# An antibody Fv against a CopG-like protein from Archaeoglobus veneficus

The target, a CopG-like domain-containing DNA-binding protein: MPKKRGDRKQETVSIRLPEELIREIERIIDEHPELGYVSVPEFVREAVRDYILYLRSLERESAESSTEQPQ

The starting Fv: VH: EVQLVESGGGLVQPGGSLRLSCAASGFTISSYLMHWVRQAPGKGLEWVAATLVALGSTTYADSVKGRFTISADTSKNTAYLQMNSLRAEDTAVYYCARSSWSRGGAFDYWGQGTLVTVSS VL: DIQMTQSPSSLSASVGDRVTITCRASQSVGLRLAWYQQKPGKAPKLLIYSVASLESGVPSRFSGSRSGTDFTLTISSLQPEDFATYYCQQTLDGYTFGQGTKVEIK

The site combines helical residues (Glu34, Leu35, Glu46, Arg49, Asp50, Leu53, Tyr54, Ser57 and Leu58) with loops at Gly36–Tyr37 and Glu59–Glu61. Binder residues are marked VH or VL and numbered sequentially along each chain; unmarked residues belong to the target.

At the start, VH Trp101 rests against Asp50, Leu53 and Tyr54, and VL Arg32 forms a salt bridge with Asp50. VL Ser28 hydrogen-bonds to Arg49, while the framework residue VL Arg66 engages Glu34, Leu35 and Glu46.

All structures and binding changes here are computed, not measured. Each variant is built on the running best and compared with it.

## VH Trp101Glu and VL Leu31Glu

Mutating VH tryptophan 101 and VL leucine 31 to glutamate is predicted to be harmful. No reliable complex emerges. The tryptophan's partners include Asp50, and the leucine lies against Leu35 and Tyr37, so the new carboxylates would face a like charge and a largely nonpolar patch.

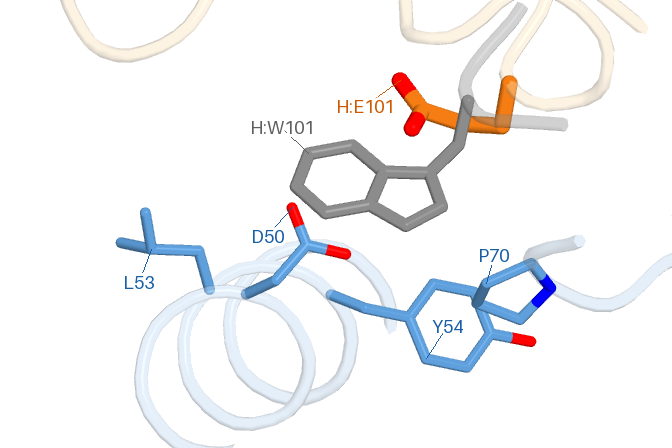
VH Trp101Glu near Asp50, Leu53 and Tyr54, with the old side chain gray, the new one orange and the target blue. These views use one predicted model apiece and draw its polar contacts as dashes; the text counts only contacts that most of the models share.

## VH Leu52Asp and VH Trp101Gly

Changing VH leucine 52 to aspartate and VH tryptophan 101 to glycine is predicted to diminish binding. The Fv's placement becomes uncertain. Glycine offers nothing to replace the indole's packing, and aspartate may be repelled by Glu61, which the leucine only grazes.

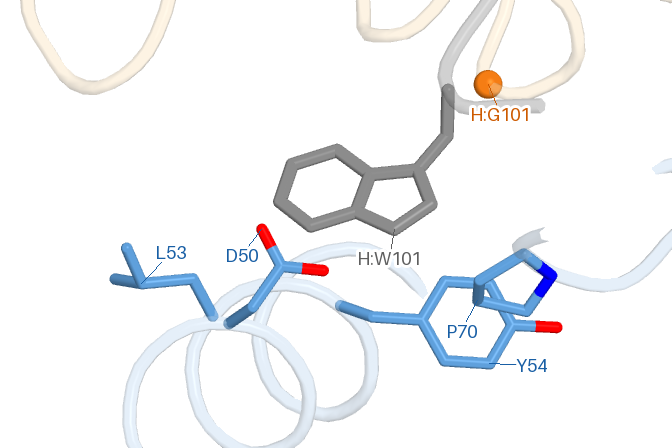
VH Trp101Gly beside Asp50, Leu53 and Tyr54.

## VH Leu55Val and VH Ser100Leu

With VH leucine 55 to valine and VH serine 100 to leucine, predicted binding is improved. The Fv shifts, and VH position 55 trades contact with Arg60 for Leu58, a natural hydrophobic partner. New hydrogen bonds join the VH Gly56 backbone to Arg60 and VH Trp101 to Asp50. VH position 100 makes no lasting contact as either residue, so any contribution is probably indirect. This variant becomes the running best.

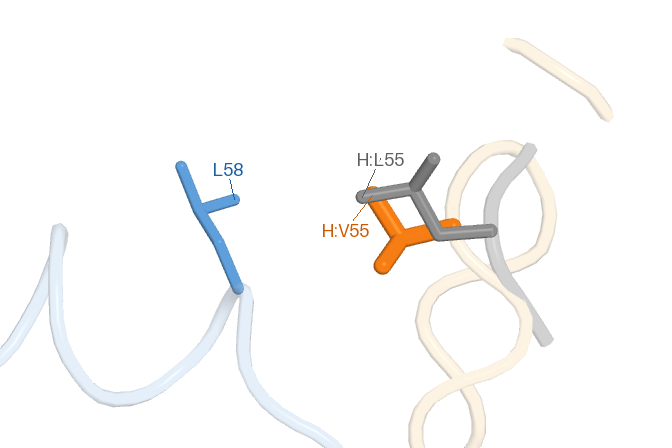
VH Leu55Val beside Leu58.

## VH Val55Met and VH Trp101Asn

The pairing of VH valine 55 to methionine with VH tryptophan 101 to asparagine is predicted to be strongly deleterious. No dependable binding mode is found. Asparagine can donate a hydrogen bond but lacks the ring that covers Asp50 and Tyr54, and methionine may fit Leu58 less well than compact valine.

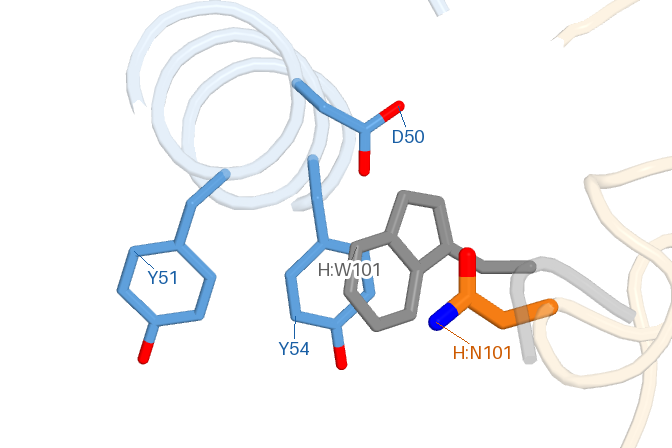
VH Trp101Asn near Asp50, Tyr51 and Tyr54.

## VH Ser57Thr and VL Tyr95Pro

Predicted binding is reduced by VH serine 57 to threonine together with VL tyrosine 95 to proline. The serine hydrogen-bonds to the backbone of the target's Ser57 and leans on Arg60. In the shifted complex, threonine merely brushes Arg60, Glu61 and Ser62, and the VH Gly56 bond to Arg60 disappears. VL position 95 has no persistent contact, though proline could reshape its loop.

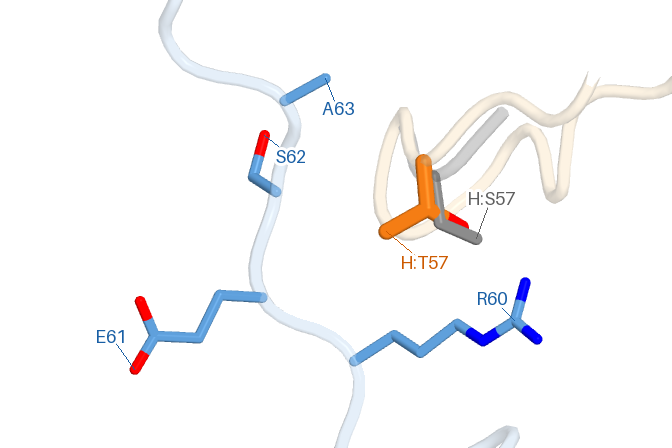
VH Ser57Thr near Arg60, Glu61 and Ser62.

## VL Arg32Lys and VL Ala52Gln

Taking VL arginine 32 to lysine and VL alanine 52 to glutamine is predicted to be very harmful. The complex cannot be placed with confidence. Lysine keeps the charge but may miss the reach and geometry of arginine's salt bridge with Asp50. Alternatively, glutamine may be too large where alanine meets Glu34.

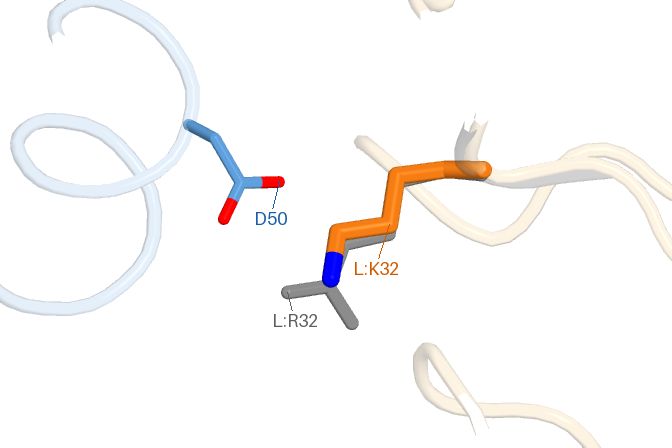
VL Arg32Lys beside Asp50.

## VH Thr58Arg and VL Ala52Arg

Mutating VH threonine 58 and VL alanine 52 to arginine is predicted to diminish binding sharply. Although the threonine skims Arg60 and Glu61 and the alanine touches Glu34, nearby glutamates do not yield a credible complex. Both long replacements of VL Ala52 accompany large losses, suggesting limited room there.

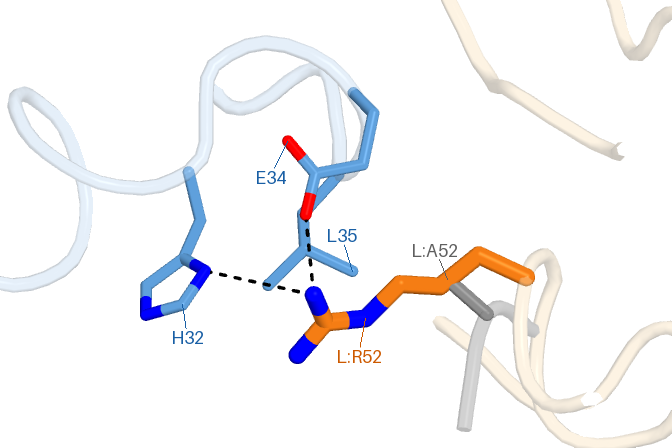
VL Ala52Arg near His32, Glu34 and Leu35.

## VL Ser28Ile and VL Leu31Phe

VL serine 28 to isoleucine, with VL leucine 31 to phenylalanine, is predicted to be highly deleterious. The binding mode is left unresolved. The serine bonds to Arg49 through both backbone and side chain, and isoleucine lacks the hydroxyl. Phenylalanine stays hydrophobic but may crowd Leu35 and Tyr37.

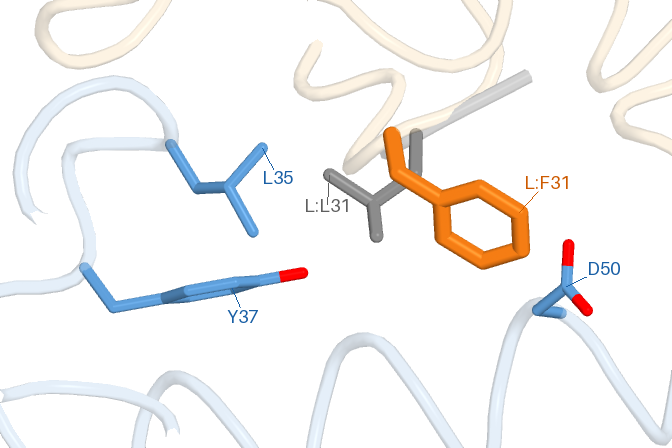
VL Leu31Phe near Leu35, Tyr37 and Asp50.

## VH Ser57Ala and VH Trp101Ser

When VH serine 57 goes to alanine and VH tryptophan 101 to serine, predicted binding is greatly reduced. No convincing arrangement remains. One mutation removes the hydroxyl that can bond to the target's Ser57 backbone, and the other strips the ring from Asp50 and Tyr54.

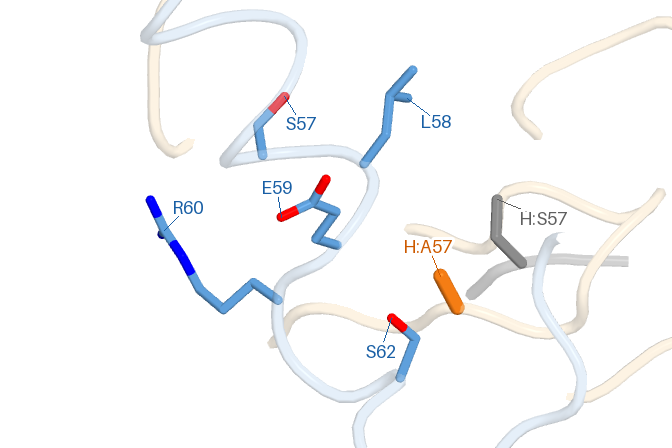
VH Ser57Ala near the target's Ser57, Leu58 and Arg60.

## VL Gly30Asp and VL Arg32Glu

Combining VL glycine 30 to aspartate with VL arginine 32 to glutamate is predicted to be severely harmful. The Fv finds no well-defined position. Repulsion is a likely cause: glutamate reverses the charge facing Asp50, while aspartate adds an acid where glycine lightly touches Glu46 and Arg49.

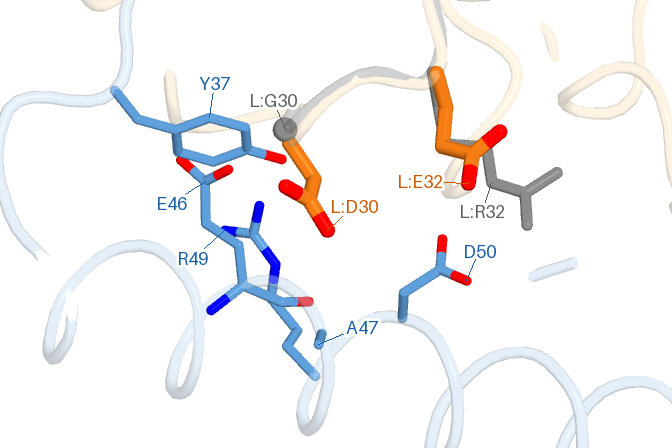
VL Gly30Asp and VL Arg32Glu near Glu46, Arg49 and Asp50.

## VH Trp101Arg and VL Arg32Ile

Changing VH tryptophan 101 to arginine and VL arginine 32 to isoleucine is predicted to diminish binding greatly. The modelled complex is unreliable. Both original partners of Asp50 are replaced, and a positive charge supplied from VH apparently cannot make up for the salt bridge and aromatic packing.

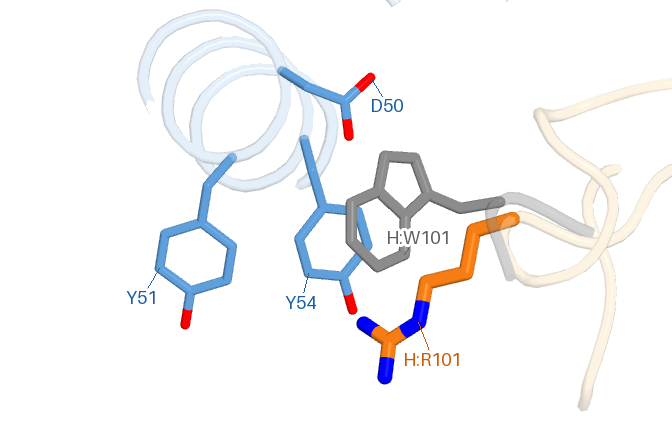
VH Trp101Arg near Asp50, Tyr51 and Tyr54.

## VH Ser57Leu and VL Leu92Thr

With VH serine 57 to leucine and VL leucine 92 to threonine, predicted binding is much reduced. No trustworthy structure results. The new leucine has no side-chain donor for the target's Ser57 backbone, and the shorter threonine would probably cover less of Arg49 and Leu53.

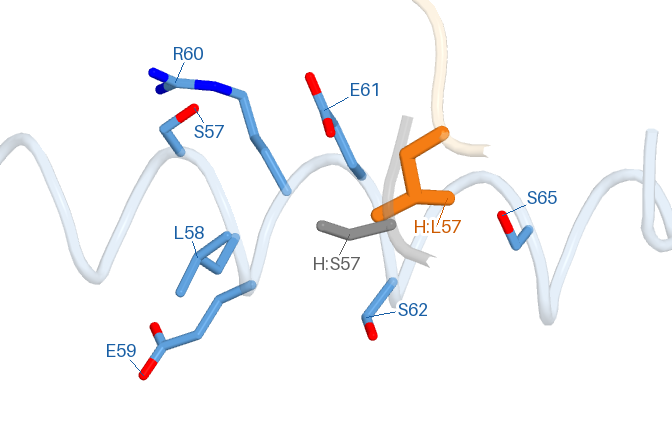
VH Ser57Leu near the target's Ser57, Glu59 and Arg60.

## VL Leu31Ile and VL Asp93Leu

The combination of VL leucine 31 to isoleucine and VL aspartate 93 to leucine is predicted to boost binding. Isoleucine keeps the contact with Tyr37 but not Leu35. The new leucine reaches Leu53, adding hydrophobic packing where aspartate had no stable partner. As the Fv shifts, VH Thr58 gains a hydrogen bond to Glu61 and VH Gly56 loses its bond to Arg60. Both mutations enter the running best, with their separate contributions unknown.

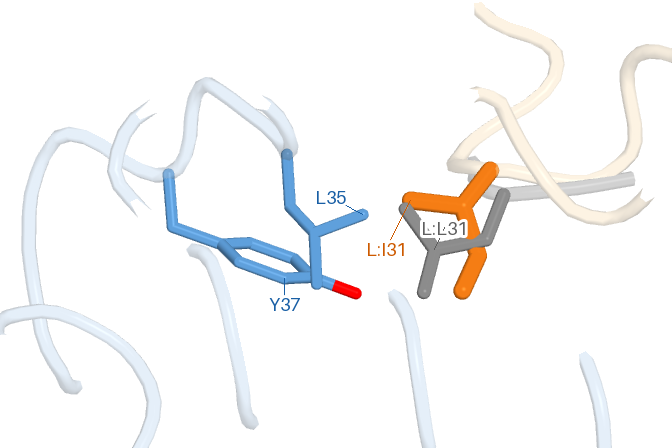
VL Leu31Ile beside Leu35 and Tyr37.

## VH Ser57Arg and VL Leu93Asp

VH serine 57 to arginine, alongside VL leucine 93 back to aspartate, is predicted to be neutral. Arginine preserves the hydrogen bond to the target's Ser57 backbone, adds one to the Glu59 backbone and lies against that residue. The Fv moves, losing the VL position 93 contact with Leu53 and a VH Val55 backbone bond to Arg60. Gains and losses may cancel, and the running best stands.

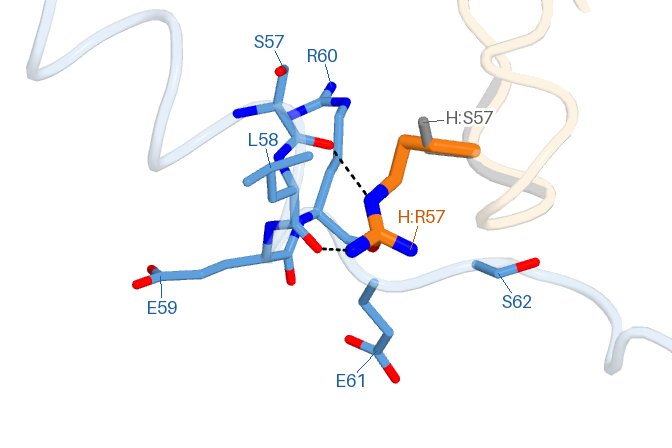
VH Ser57Arg near the target's Ser57, Glu59 and Arg60.

## VL Ser28Tyr and VL Leu92Tyr

Mutating VL serine 28 and VL leucine 92 to tyrosine is predicted to be strongly deleterious. The Fv has no clear placement. Both original residues contact Arg49, and the leucine also meets Leu53. Two large rings may overfill this space, and tyrosine holds its hydroxyl much farther out than serine does.

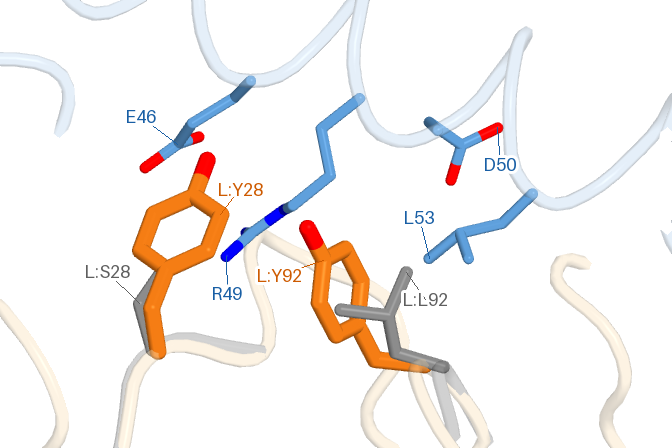
VL Leu92Tyr and VL Ser28Tyr near Arg49, Asp50 and Leu53.

## VH Leu33His and VH Thr59Lys

Changing VH leucine 33 to histidine and VH threonine 59 to lysine is predicted to be helpful. The contacts explain little. Neither original residue steadily touches the target, nor does histidine, and the VH Thr58 bond to Glu61 is lost. Lysine only grazes Glu61, though its charge may suit that acidic neighborhood. The pair is carried forward.

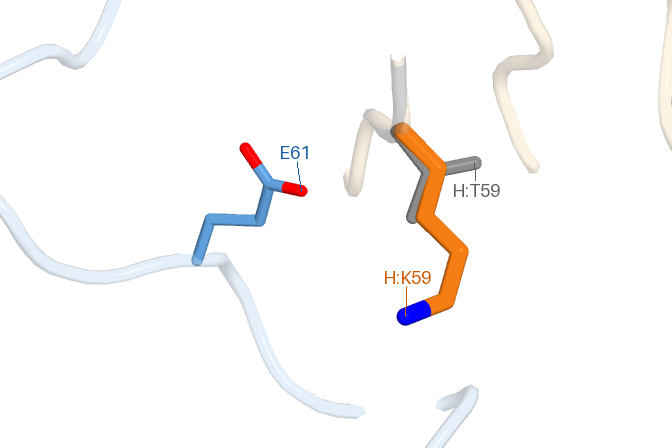
VH Thr59Lys near Glu61.

## VH Thr58Asn and VH Trp101Tyr

After VH threonine 58 to asparagine and VH tryptophan 101 to tyrosine, predicted binding is essentially unchanged. Tyrosine reproduces the hydrogen bond to Asp50 and the packing against Asp50 and Tyr54, suggesting that an aromatic ring with a donor is what matters. Asparagine, like threonine, just skims Glu61, and VL Leu93 loses contact with Leu53. Neither mutation is kept.

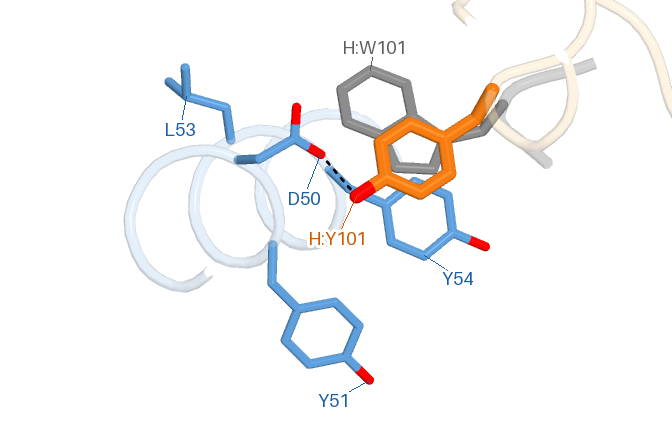
VH Trp101Tyr near Asp50, Leu53 and Tyr54.

## The final design

The best design overall: VH: EVQLVESGGGLVQPGGSLRLSCAASGFTISSYHMHWVRQAPGKGLEWVAATLVAVGSTKYADSVKGRFTISADTSKNTAYLQMNSLRAEDTAVYYCARSLWSRGGAFDYWGQGTLVTVSS VL: DIQMTQSPSSLSASVGDRVTITCRASQSVGIRLAWYQQKPGKAPKLLIYSVASLESGVPSRFSGSRSGTDFTLTISSLQPEDFATYYCQQTLLGYTFGQGTKVEIK

It carries VH His33, Val55, Lys59 and Leu100 with VL Ile31 and Leu93. Predicted binding is greatly improved over the start, and the modelled interface is moderately confident.

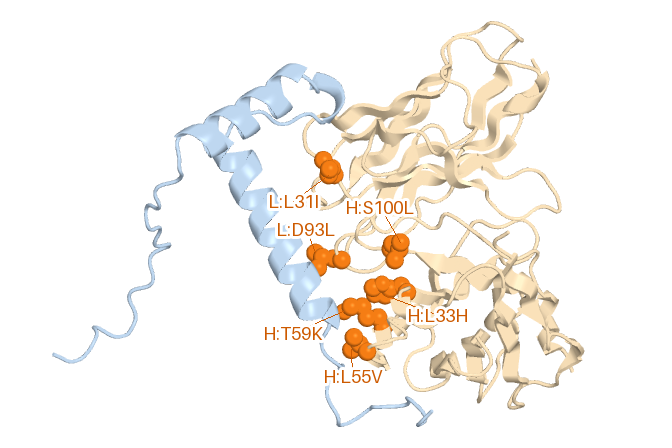
The final complex, with the target pale blue, the binder pale orange and side chains that differ from the start as orange spheres.

## What the target wants from a binder

Because the mutations come in pairs, preferences at single positions are inferences. Around Asp50, the predictions favor arginine at VL position 32 and an aromatic hydrogen-bond donor, tryptophan or tyrosine, at VH position 101. They favor a small hydroxyl at VL position 28 for Arg49, and serine or arginine at VH position 57 to bond with the target's backbone.

Medium aliphatic side chains suit the nonpolar patches: VL Ile31 on Tyr37, VL Leu92 and Leu93 on Leu53, and VH Leu52 and Val55 on Leu58. VL Val51, Ala52, Ser65 and Arg66 cover Glu34 and Leu35, although only the alanine is varied here.

The predictions disfavor acids facing Glu46 or Asp50, nonaromatic residues at VH position 101, long side chains at VL position 52, and bulky rings at VL positions 28, 31 and 92.